Client: The target is a VRR-NUC domain-containing protein, with this sequence: MKIKSYKCPQCGREYNYANASGLKLCRACGCELDSLTVYSTDDGSTASDQTAETKRENREAEEQEALFVWAEYQSAAHPELNFLYHIPNEGKRSVAYGAALRRQGMKKGVPDLCLPVARGKYHGLYIEMKAGRNKPTVDQQWWLEALERQGFRAVWCSGWERAKEEISEYLKL

The starting minibinder is: GKRRRLRRVFRFVRRLARRFDRKKREAFQRFLDENKEEALKSGDLKAFLRAFAAELKKHNVSPSLVRVFEDLAR

A model of the two together, with the target as the first chain:
């Protein structure tokens, strides 16, 4: 019995027929699926390195946690830091739970952090957190640019110290 | 002023240490018991923060977290 599958043209996420039945938008990137390319499971498989992805997520989570320790410490003097919050778009989940969150509007690539404090011409600040040499994915870069077009400051930062600098500079605007 | 700020910092680092496993939590409670009085006498918040960062490093707590307290102590 062959299993038909197809692949999102925007982000490359693969769907089997059972997972994609009735789906109009890609759950990973939000693109329309009406023109998805169909692949055989034998034909288009790409080895996913989940160990490397997990290590990247762990390093980024550690930097993000450090940033929130800094922000909590500094919030006594800078109450605006109490508005800094995490948009929980990543993390390990069961397939069923992850699908439920996506049906509830969770979107791949949305920045990790938001400071919804207006400064200067900006409506707020979004930050995508990275660690080491990691750079934004295509989806993450698309979101940063889209948010800038909507009047937000939207940056990515490697490490908590860079994010601290961006937040501090933003609050001075 | 300084004593109130120091007491807030003591509560903050105590709360932070609750995230650690039991062995580390006990070590950090001892750290606080051993260092609070000197910090209050001196009023030297930066010296306390440097000592706390060194204690985090000694116990192999996250390098990112060590860097936070090293930065705050500058």

Consultant: Every structure and effect discussed here comes from computation, not from experiment.

Client: The first mutant is F12H. In the binder's helix 1, F12 rests against the target's V69, E72 and Y73. What does histidine do there?

Consultant: Computed binding drops sharply, so the starting design remains the baseline. H12 still touches V69 and Y73 and forms hydrogen bonds to E72 and Y73. However, the binder's L16 and L65 both lose the target's V69, while a few contacts appear along helix 4. The new polar bonds probably cannot replace the hydrophobic fit of a phenyl ring.

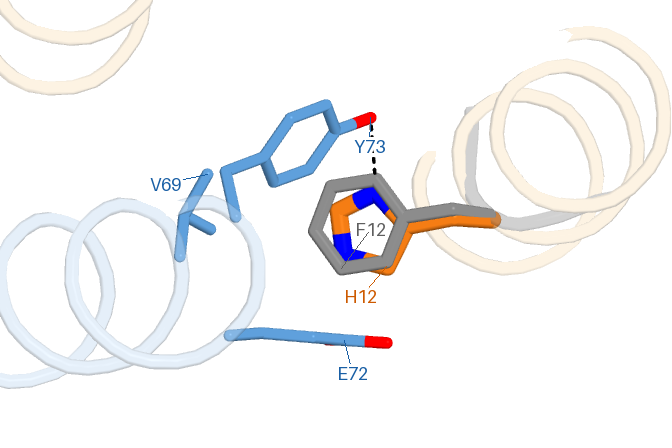
F12H, with the old binder laid onto the new pose, shows the old side chain in gray, the new one in orange and the target's V69, E72 and Y73 in blue. Dashes in these pictures mark polar contacts in a single prediction; the text counts only contacts that most of the models share.

Client: What about S64P? The binder's S64, early in helix 4, touches the target's E63 and hydrogen-bonds to it.

Consultant: This is predicted to stabilize the complex, and it becomes the baseline. P64 gives up the hydrogen bond but lies against both E62 and E63 of the target, and the binder's S62 now meets E62 too. Proline is often comfortable at the start of a helix, where it may steady the backbone while supplying a compact nonpolar surface.

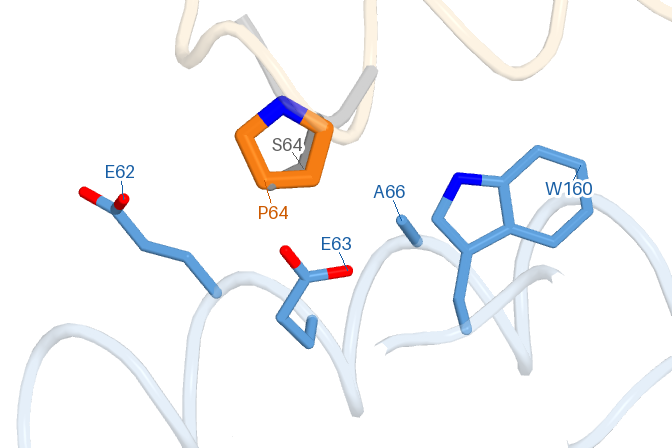
S64P is shown with the target's E62, E63, A66 and W160.

Client: L49, in the binder's helix 3, only grazes the target's Y73. How does L49F fare?

Consultant: Computed binding is essentially unchanged, and the baseline keeps leucine. The larger F49 does settle against Y73, but that added contact brings no clear gain by itself.

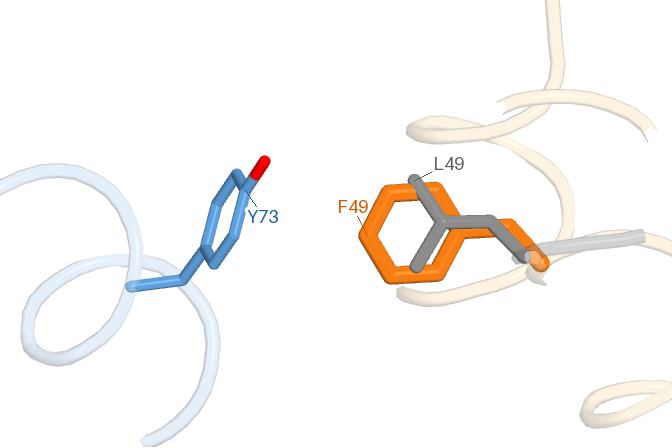
L49F is shown beside the target's Y73.

Client: Next is A47G+P64A+R67S. A47, in helix 3, has no lasting target contact, and P64 touches the target's E62 and E63. R67, in helix 4, forms salt bridges with the target's E63 and E161 and leans on its W160.

Consultant: The mutant performs about like the baseline in silico and is not adopted. G47 stays off the target, A64 touches only E63, and S67 hydrogen-bonds to W160. The binder's D71 also ends up near the like-charged E161. The salt bridges may be worth little, as is common for exposed ones, though gains and losses could be cancelling here.

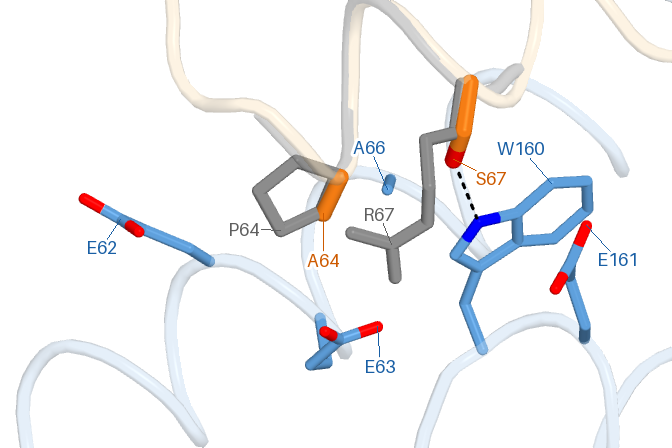
P64A and R67S are shown with the target's E62, E63, A66, W160 and E161.

Client: And F12L+P64D+R74F? F12 sits against the target's V69, E72 and Y73, and P64 against its E62 and E63. R74, at the binder's tail, makes no regular contact.

Consultant: The calculation strongly disfavors it, and the baseline stands. No reliable bound arrangement emerges, so there are no new contacts to read. Aspartate beside two target glutamates could be repelled, and leucine removes an aromatic ring, but neither explanation is tested separately.

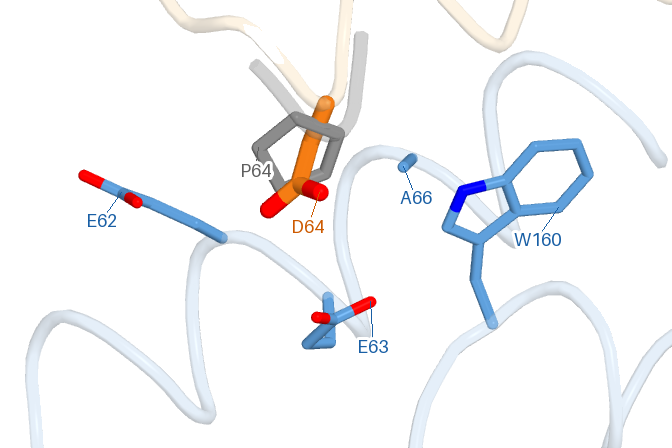
P64D is shown with the target's E62, E63, A66 and W160.

Client: The binder's S62, in the loop before helix 4, touches the target's E62. What happens with S62Q?

Consultant: Predicted stability hardly moves, so serine stays. Q62 keeps the E62 contact and reaches the target's E65 with a hydrogen bond. Such a bond may be little better than those the same groups make with water.

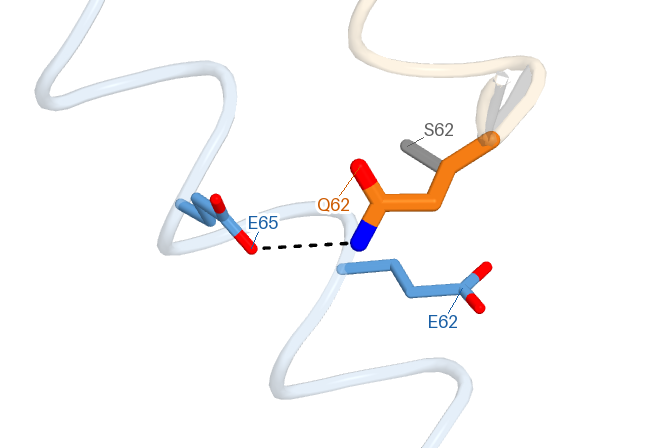
S62Q, with the old binder laid onto the new pose, is shown near the target's E62 and E65.

Client: Take V9A+L49F+S62T. V9, in helix 1, contacts the target's Y73, L49 just brushes that ring, and S62 meets the target's E62.

Consultant: Computed binding goes up, and all three substitutions enter the baseline. A9 scarcely reaches Y73, F49 lies against it, and T62 keeps the E62 contact. The binder's R8 also joins in, touching the target's Y73 and A76 and hydrogen-bonding to the Y73 backbone. A smaller residue at 9 may let its neighbors close around the tyrosine. Still, L49F alone was neutral and the other two are not isolated, so the credit belongs to the combination.

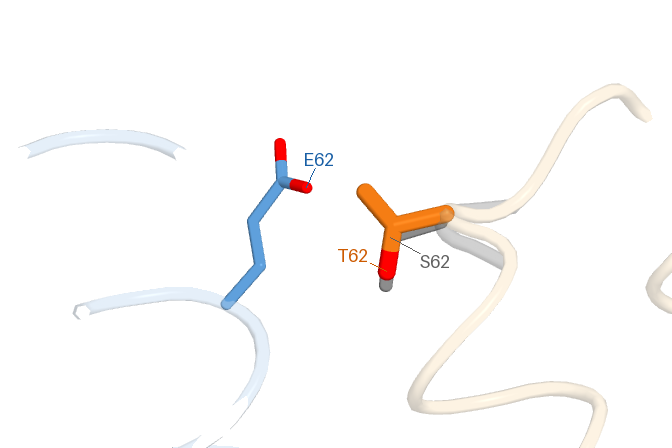
S62T is shown next to the target's E62.

Client: How about F12W+L65F+L72A? F12 covers the target's V69, E72 and Y73. In helix 4, L65 touches the target's V69 and L72 its Y73.

Consultant: This mutant underperforms badly in silico and is dropped. W12 touches V69 and Y73 and hydrogen-bonds to the V69 backbone, and F65 still meets V69. A72 loses hold of the target, and a backbone hydrogen bond between the binder's P64 and the target's W160 disappears. Extra bulk around V69 and a gap beside Y73 could each spoil the fit.

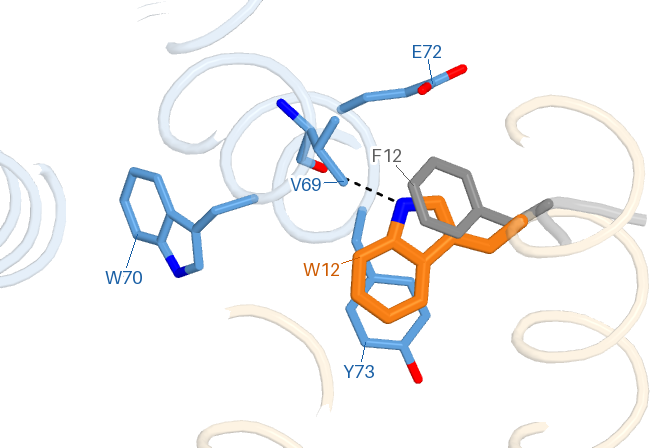
F12W is shown with the target's V69, W70, E72 and Y73.

Client: Now R8M+A9P+R67K. R8 touches the target's Y73 and A76 and bonds to the Y73 backbone, while A9 has only a light contact with Y73. R67 pairs with the target's E63 and E161 and rests on its W160.

Consultant: These are predicted to destabilize the complex, so the baseline holds. M8 and P9 both touch Y73, but the backbone hydrogen bond and the A76 contact are gone. K67 only skims W160 and E161. The losses at position 8 may matter, and a proline well inside helix 1 could distort it, unlike one at the start of a helix.

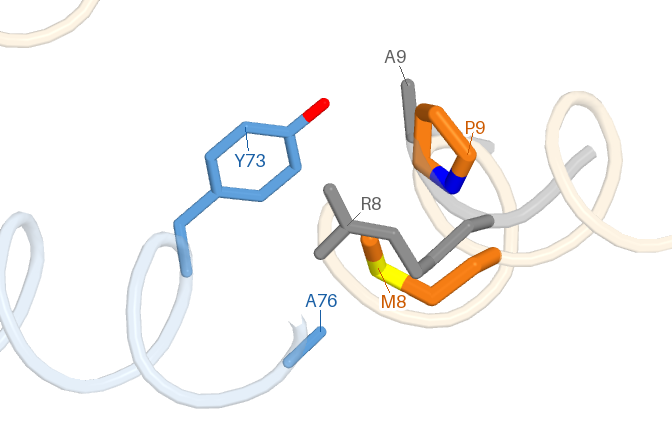
R8M and A9P are shown with the target's Y73 and A76.

Client: What does R67S do alone, given the arginine's salt bridges to the target's E63 and E161 and its contact with W160?

Consultant: The calculation shows no real preference, and R67 stays in the baseline. S67 replaces those contacts with a hydrogen bond to W160. With the substitution isolated, the salt bridges look dispensable, at least when serine takes over.

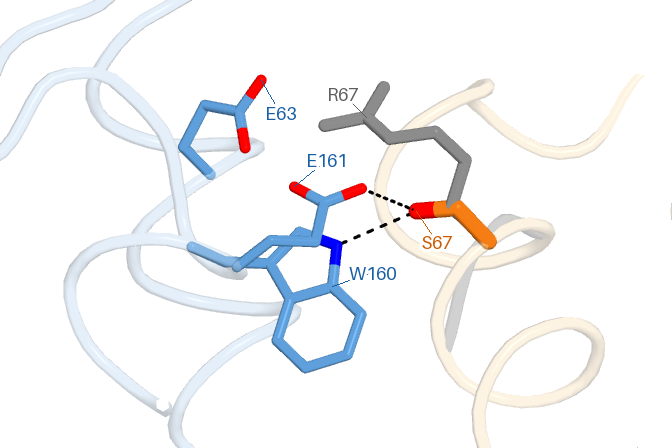
R67S is shown with the target's E63, W160 and E161.

Client: Consider R8Y+N60G+R67S. R8 lies along the target's Y73 and A76 and bonds to the Y73 backbone. N60, in a binder loop, has no stable target contact, and R67 engages the target's E63, E161 and W160.

Consultant: It outperforms the baseline in silico and replaces it. Y8 keeps the Y73 and A76 contacts and hydrogen-bonds to the backbones of both E72 and Y73. G60 stays clear of the target, and S67 again bonds to W160. Since R67S alone was neutral, tyrosine is a plausible contributor, offering a flat ring with a polar tip. Glycine might also ease the loop's turn, and their effects cannot be separated.

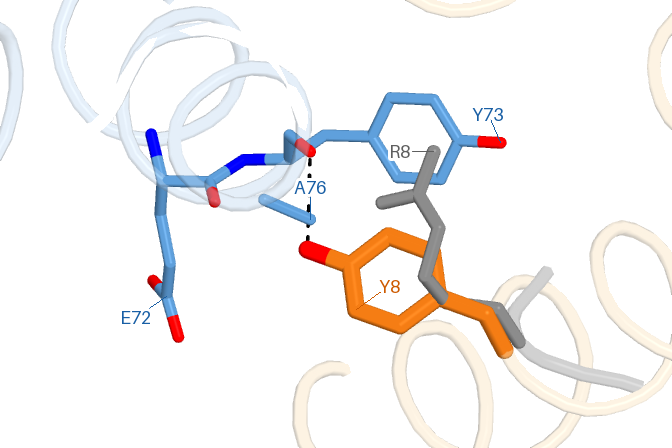
R8Y is shown with the target's E72, Y73 and A76.

Client: What of Y8F+L16F+P64L? Y8 bonds to the target's E72 and Y73 backbones and touches Y73 and A76. L16, in helix 1, meets the target's V69. P64 sits against the target's E62 and E63, with its backbone bonded to W160.

Consultant: Computed binding falls steeply, and none is kept. The new side chains touch the same neighbors, but F8 lacks the hydroxyl and its hydrogen bonds, and L64 loses the W160 bond. The binder's R19 switches its salt bridge from the target's E72 to E65, L65 moves from V69 to E65, and T62 leaves E62. That suggests the larger residues shift the binder, although the lost hydroxyl may contribute too.

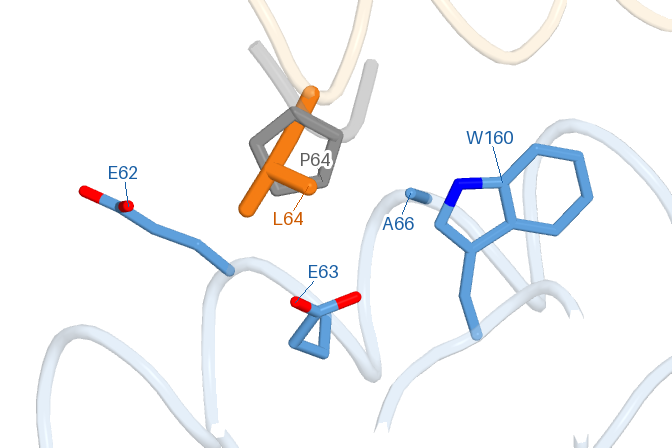
P64L is shown with the target's E62, E63, A66 and W160.

Client: And Y8L+F12M+V68Y? Y8 engages the target's E72, Y73 and A76, and F12 its V69, E72 and Y73. V68, in helix 4, nestles among the target's A66, W70 and W160.

Consultant: The mutant is heavily disfavored by the calculation, leaving the baseline in place. The prediction yields no trustworthy placement, so contacts cannot explain the result. Tyrosine may be too large for the valine's niche, and helix 1 loses two aromatic rings at the same time.

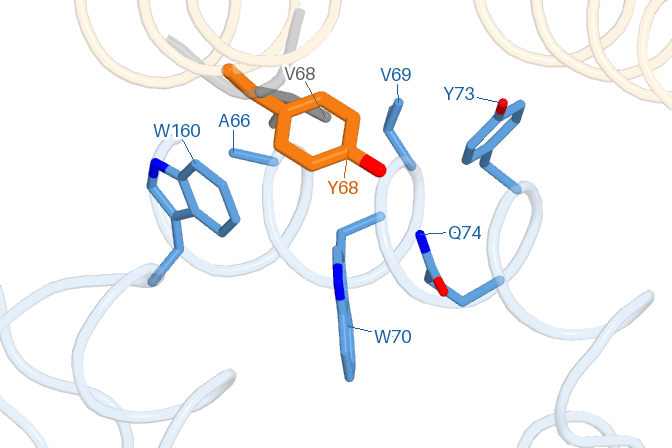
V68Y is shown with the target's A66, V69, W70, Y73, Q74 and W160.

Client: The binder's F49 rests against the target's Y73. How does F49R compare?

Consultant: Computed binding goes down, and phenylalanine stays. R49 still touches Y73 and even adds a hydrogen bond to it. Leucine and phenylalanine were about equal here earlier, so the position probably prefers a nonpolar side chain, with a charge being costly to tuck in.

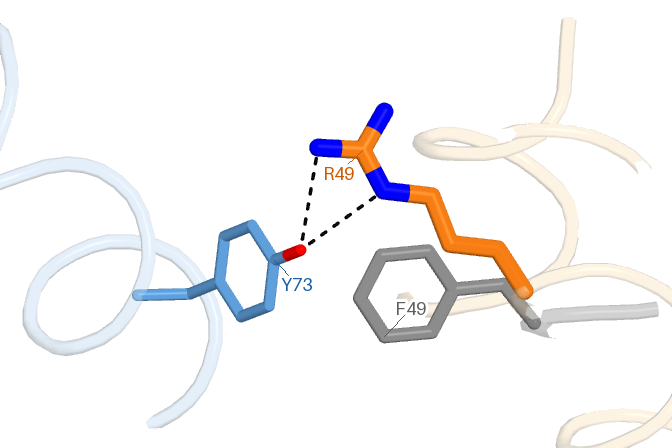
F49R is shown beside the target's Y73.

Client: What about P64W? The proline contacts the target's E62 and E63, and its backbone bonds to the target's W160.

Consultant: It is predicted to destabilize the complex severely and is not carried forward. W64 spreads across the target's R59, E62, E63 and W160 and hydrogen-bonds to E63, but the backbone bond to W160 is lost. Despite the wider contact, its bulk probably keeps helix 4 from seating properly.

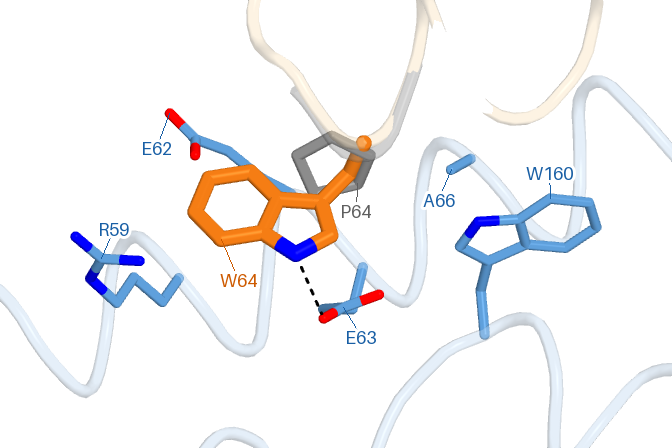
P64W is shown with the target's R59, E62, E63, A66 and W160.

Client: Which design is best overall?

Consultant: The baseline carrying R8Y+V9A+L49F+N60G+S62T+S64P+R67S. It far outperforms the starting design in silico, and its interface is predicted with confidence. Its sequence is: GKRRRLRYAFRFVRRLARRFDRKKREAFQRFLDENKEEALKSGDLKAFFRAFAAELKKHGVTPPLVSVFEDLAR

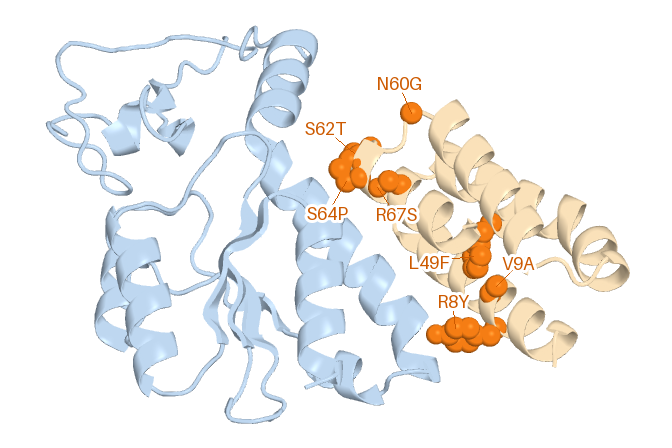
The final complex shows the target in pale blue, the binder in pale orange and the side chains that differ from the start as orange spheres.

Client: So what does this target want from a binder?

Consultant: The predictions favor a close hydrophobic fit around the target's V69 and Y73. The binder's F12 spans both, with L16, L65 and F69 against V69, and F49 and L72 against Y73. They favor phenylalanine over histidine at 12 and a nonpolar residue at 49. At 8, the best design has a tyrosine that both covers the surface and bonds to the target's backbone, though its benefit is not isolated.

On helix 4 they favor a compact residue at 64, with proline the best supported, and the best design retains the small V68 among the target's A66, W70 and W160. Around this core, the binder's R15 and R19 pair with the target's E72, and D71 with its K164. Positions 62 and 67 are more forgiving, accepting different polar side chains.

The calculations argue against bulk at 64 and against trading hydrophobic contact at 12 or 49 for hydrogen bonds. On weaker evidence, from combined substitutions, they also discourage an acid at 64, a proline inside helix 1, larger residues at 16, 65 or 68, and trimming L72.